The target is a cytochrome c domain-containing protein from Pseudomonadota: MKLFARTAFAAALLGSASFAGSIAPSDVQFGESGEIQASLTGVAGDAANGRKLFMNRKKGNCLACHVNTEMSEQTFHGEVGPELDGVADRYETEGLRGILVNSKMMFEGTIMPAFYKDAGYNRTLKKFIGKTILEAQEVEDVLAYLLTLKE

The starting binder is a 124-residue nanobody: QVQLVESGGGLVQTGDSLRLSCAASGRTFGFYAMGWFRQAPGKERELVAAIGIGKGRTYYADFAKGRFTISRDNAKNMLYLRMSSLKPEDTAVYYCAATNSERDYLSEEKYKYWGQGTQVTVSS

The site spans target helices and loops. Asp89, Arg90 and Glu92 supply charge, while Pro82, Tyr91 and Phe107 offer nonpolar surface, and all three of the nanobody's binding loops (CDRs) reach it. Numbering is sequential along each chain, with no antibody scheme.

All structures and outcomes here are computed predictions, so real binding may differ. Each candidate is compared with the baseline, the best design so far.

## N100R+S101Y

What happens when two CDR3 side chains grow? Asn100 rests against target Arg90, while Ser101 only grazes target Asp89 and Arg90.

The pair is predicted to be strongly beneficial and becomes the baseline. Arg100 forms a salt bridge with target Glu83, despite lying near the positive Arg90. Tyr101 covers target Asp89, Arg90 and Glu151, hydrogen-bonding to the last. Fuller coverage probably helps, though neither edit is isolated.

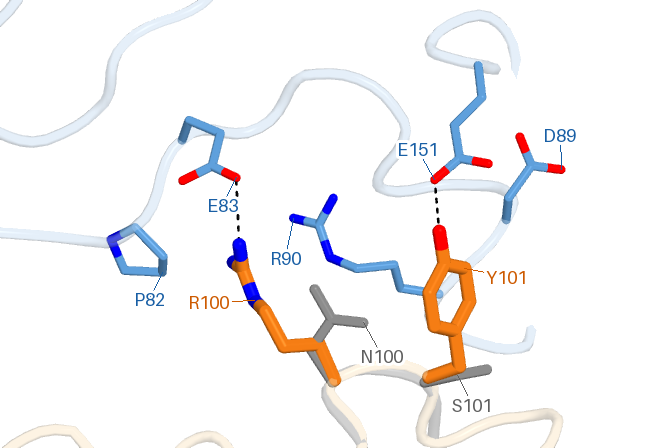
N100R+S101Y near target Glu83, Asp89, Arg90 and Glu151, with the old binder laid onto the new pose, old side chains gray, new ones orange and target residues blue. The close-ups each come from a single predicted structure, whose polar contacts are dashed; the text follows the consensus of the predictions, so the two can differ.

## I53N+G54K

Can CDR2 be more polar? Its Ile53 sits against target Tyr91, Met106 and Phe107, and Gly54 brushes target Ser33 and Met106.

This candidate is predicted to be strongly deleterious. Asn53 hydrogen-bonds to Tyr91, and Lys54 lies across all four target residues. The patch may prefer a hydrophobic partner, or the loop may need glycine's flexibility.

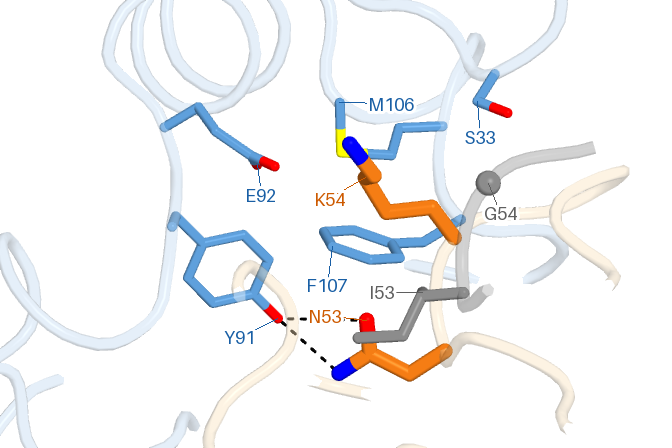
I53N+G54K beside target Ser33, Tyr91, Met106 and Phe107.

## R57K+R100I

What if two binder arginines are replaced? Arg57 in CDR2 pairs with target Glu92, and Arg100 with target Glu83.

The predicted effect is deleterious. Lys57 makes a backbone hydrogen bond to target Ser33, and Ile100 leans on target Arg90. Both original salt bridges go, although binder Arg103 picks up Glu92. Branched, nonpolar isoleucine may suit these charged surroundings poorly.

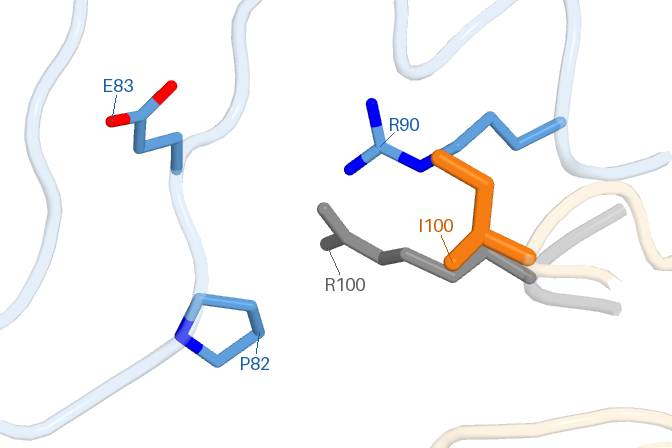
R100I beside target Pro82, Glu83 and Arg90.

## E102W+D104Y

How do aromatics fare in place of CDR3's acids? Glu102 touches target Tyr91 and bonds backbone to backbone with target Arg90, while Asp104 skims target Asp89.

Together they are predicted to be strongly deleterious. The binder can no longer be placed reliably, so crowding by the rings is only a guess.

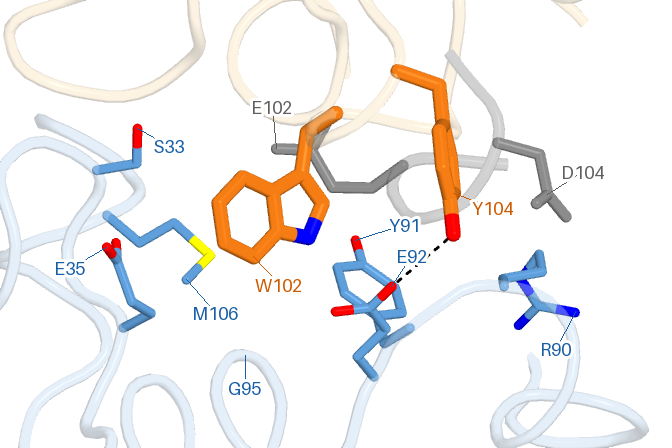
E102W+D104Y with target Arg90, Tyr91 and Glu92.

## F31W+R103K

What do two conservative swaps do? Phe31 in CDR1 contacts target Pro82 and Phe107. Arg103 in CDR3 runs along target residues 89–92 and hydrogen-bonds to the backbones of target Ala88 and Arg90.

The combination is predicted to be beneficial, and both edits carry forward. Trp31 lies on target Gly81 and Pro82, Lys103 keeps arginine's contacts, and binder Lys55 gains target Met105 and Met106. The broader ring may fit that Gly81 loop better, but either edit could be responsible.

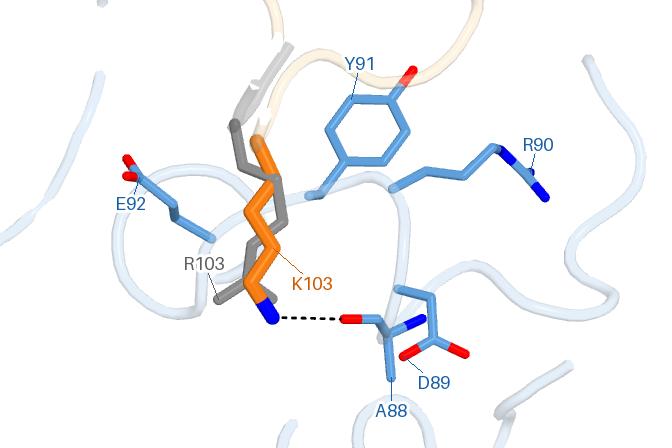
R103K along target Ala88 through Glu92.

## W31Y+Y101D

Will smaller residues serve at two aromatic positions? Binder Trp31 covers target Gly81 and Pro82, and Tyr101 meets target Asp89, Arg90 and Glu151.

The prediction is strongly deleterious, and no dependable pose emerges. Asp101 would replace a ring with negative charge near two target acids, a plausible source of repulsion.

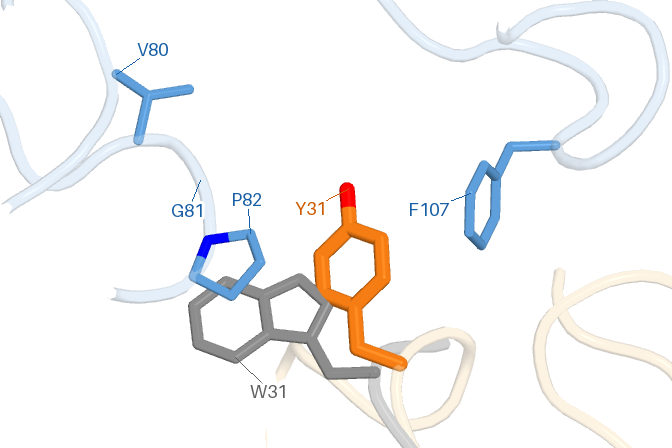
W31Y laid onto the earlier design's pose, near target Gly81, Pro82 and Phe107.

## Y101V+K103E

What about a shorter side chain and a charge reversal in CDR3? Tyr101 and Lys103 both lie against target Asp89 and Arg90.

These edits are predicted to be strongly deleterious, leaving the binder's placement uncertain. Valine lacks tyrosine's reach, and Glu103 might be repelled by target Asp89 and Glu92.

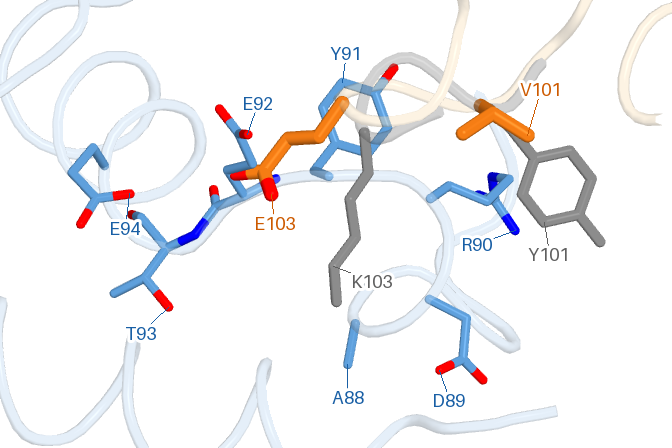
Y101V+K103E laid onto the earlier design's pose, beside target Ala88 through Glu94.

## G56Q+R57T

Does it matter where CDR2 carries its bulk? Gly56 hardly reaches target Ser33, while Arg57 bonds to it through the backbone and pairs with target Glu92.

The change is predicted to be neutral, so the baseline stays. Gln56 meets target Glu32, Thr57 hydrogen-bonds to Ser33, and binder Arg27 bonds to the backbone of target Glu79. These gains may offset the lost salt bridge.

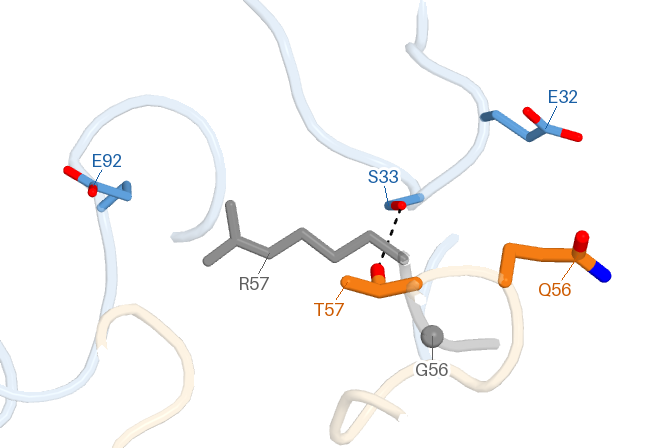
G56Q+R57T near target Glu32, Ser33 and Glu92.

## W31F+Y101S

What if two starting residues return? Binder Trp31 currently rests on target Gly81 and Pro82, and Tyr101 on target Asp89, Arg90 and Glu151.

Reverting is predicted to be strongly deleterious. Phe31 goes back to target Pro82 and Phe107, while Ser101 loses Glu151 and scarcely reaches the other two. Since Phe31 served in an earlier improved baseline, losing tyrosine probably accounts for much of the cost.

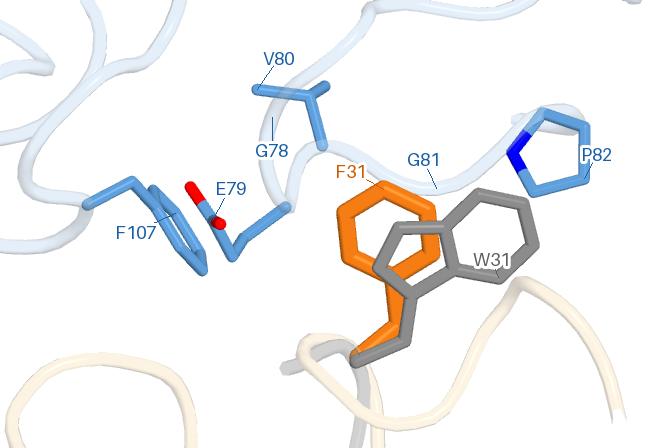
W31F beside target Gly81, Pro82 and Phe107.

## R100N+K103G

How does CDR3 respond to losing two positive charges? Arg100 pairs with target Glu83, and Lys103 stretches along target residues 88–92.

A strongly deleterious effect is predicted, and the pose shifts. Asn100 makes only glancing contact, Gly103 keeps just the backbone bond to target Arg90, and CDR2 loses contacts too. A long side chain at 103 may help seat the whole binder.

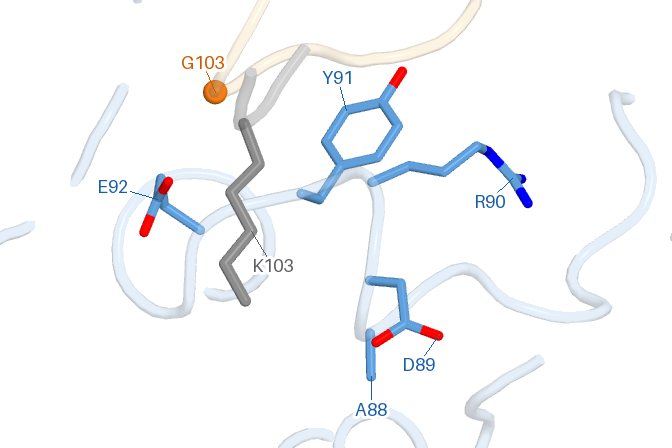
K103G beside target Ala88 through Glu92.

## R57N+R100S

Can small polar residues stand in for binder Arg57 and Arg100, which pair with target Glu92 and Glu83?

The exchange is predicted to be neutral and is not kept. Asn57 hydrogen-bonds to target Ser33, and Ser100 just brushes target Arg90 and Tyr91. Both salt bridges therefore look dispensable, which points to K103G as the likelier problem in the previous candidate.

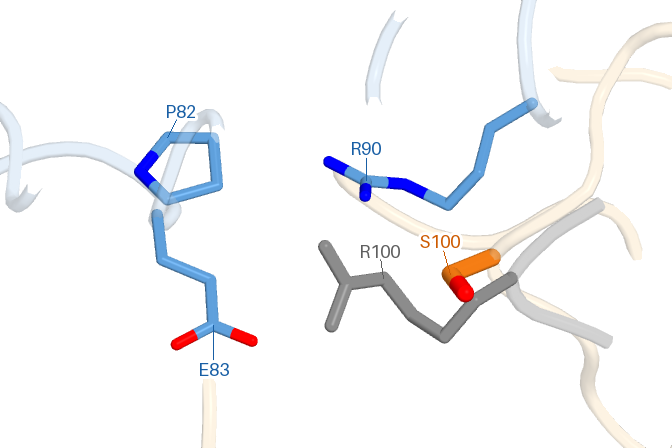
R100S near target Pro82, Glu83 and Arg90.

## G56H

What does a ring do in place of CDR2's Gly56, which only grazes target Ser33?

This single edit is predicted to be beneficial and joins the baseline. His56 settles against target Glu32, while binder Lys55 gains packing with target Met106 and a salt bridge to target Glu108. Glutamine also reached Glu32, in a neutral pair, so the benefit may come partly from repositioning Lys55.

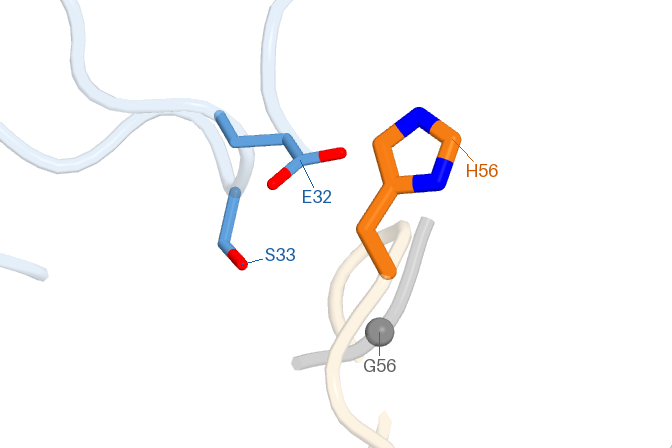
G56H beside target Glu32 and Ser33.

## R57D

What follows from reversing the charge of binder Arg57, which touches target Ser33 and pairs with target Glu92?

The reversal is predicted to be strongly deleterious. Asp57 hydrogen-bonds to Ser33, but binder Lys55 loses its hold on target Ser33 and Met106. Uncharged threonine and asparagine were tolerated here in paired edits, so negative charge facing an acidic surface is the likely trouble.

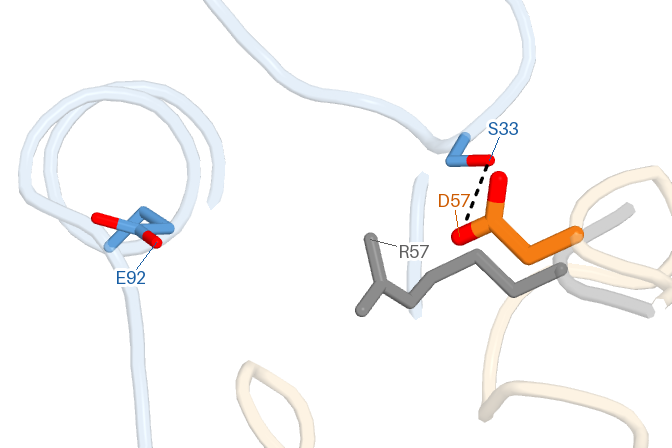
R57D near target Ser33 and Glu92.

## W31L+Y101W

What if one aromatic position shrinks as the other grows? Binder Trp31 covers target Gly81 and Pro82, while Tyr101 spans target Asp89, Arg90 and Glu151.

The result is predicted to be strongly deleterious. Leu31 contacts target Pro82 and Phe107, Trp101 retains only Arg90, and binder Lys55 loses contacts. An aromatic ring alone may be insufficient at 101 without tyrosine's shape and hydroxyl.

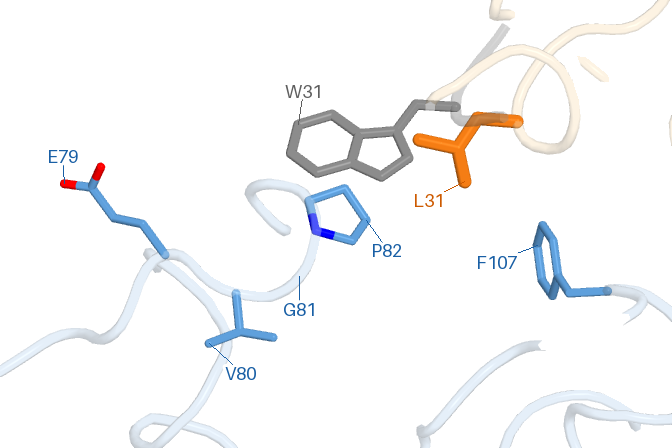
W31L beside target Gly81, Pro82 and Phe107.

## W31K+D104N

Does a more positive binder suit this site? Its Trp31 lies on target Gly81 and Pro82, and Asp104 skims target Asp89.

This pair is predicted to be deleterious. Lys31 only grazes target Glu83, and Asn104 remains peripheral. The added charge apparently cannot repay the lost ring packing.

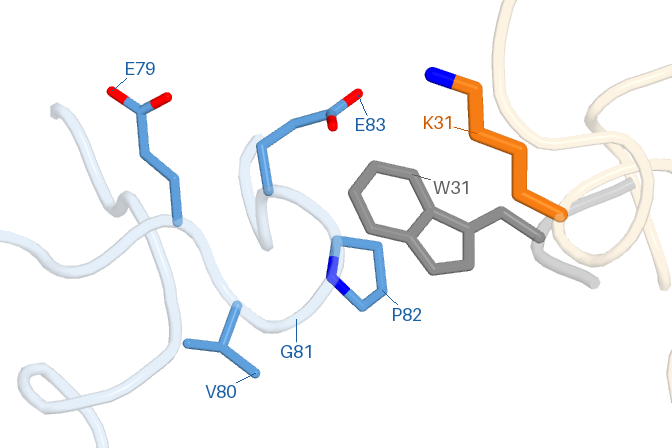
W31K near target Gly81, Pro82 and Glu83.

## K55W+R100T

How do uncharged replacements for binder Lys55 and Arg100 fare? Lys55 hydrogen-bonds with target Ser33, Lys104 and Met106, touches Met105 and pairs with Glu108. Arg100 contacts target Glu83 and Arg90.

The edits are predicted to be deleterious. Trp55 finds no lasting contact, and Thr100 hardly reaches the target. Because serine was tolerated at 100, losing the lysine's network is the likelier cause.

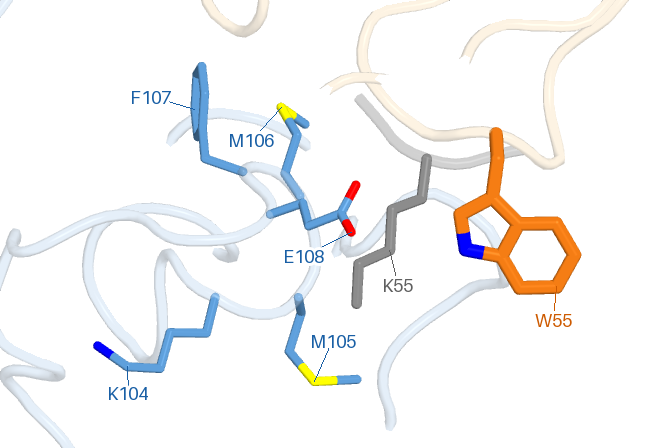
K55W beside target Lys104 through Glu108.

## What the predictions favor

The best design overall carries F31W+G56H+N100R+S101Y+R103K: QVQLVESGGGLVQTGDSLRLSCAASGRTFGWYAMGWFRQAPGKERELVAAIGIGKHRTYYADFAKGRFTISRDNAKNMLYLRMSSLKPEDTAVYYCAATRYEKDYLSEEKYKYWGQGTQVTVSS

It is predicted to be far better than the start, with a confidently modelled interface.

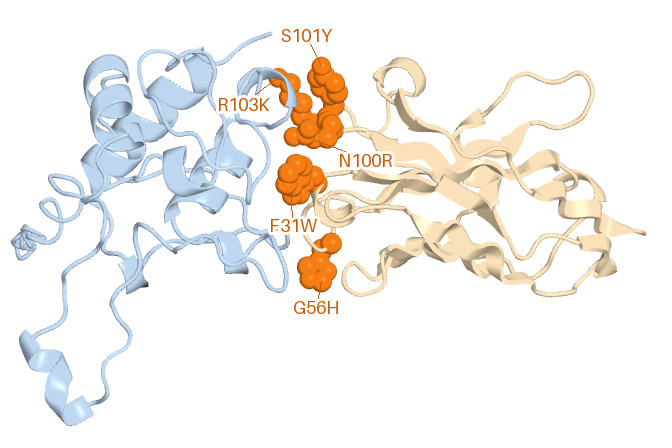
The whole final complex, with the target pale blue, the binder pale orange and side chains that differ from the start as orange spheres.

In CDR3, the predictions favor tyrosine at 101, reaching target Asp89, Arg90 and Glu151, and a long, positive side chain at 103. Binder residues 102 and 103 both hold target Arg90 through backbone hydrogen bonds. In CDR1, they favor tryptophan at 31 over target Gly81 and Pro82.

In CDR2, they favor hydrophobic Ile53 against target Phe107, glycine at 54, lysine at 55 to engage target residues 104–108, and histidine at 56 against target Glu32. The binder's arginines at 57 and 100 form salt bridges, yet some small polar replacements leave the prediction about unchanged.

The predictions disfavor acids at binder positions 57, 101 and 103, bulky aromatics at 102 and 104 together, and tryptophan at 55. Only G56H and R57D are tested alone, so the other preferences are inferred from paired edits.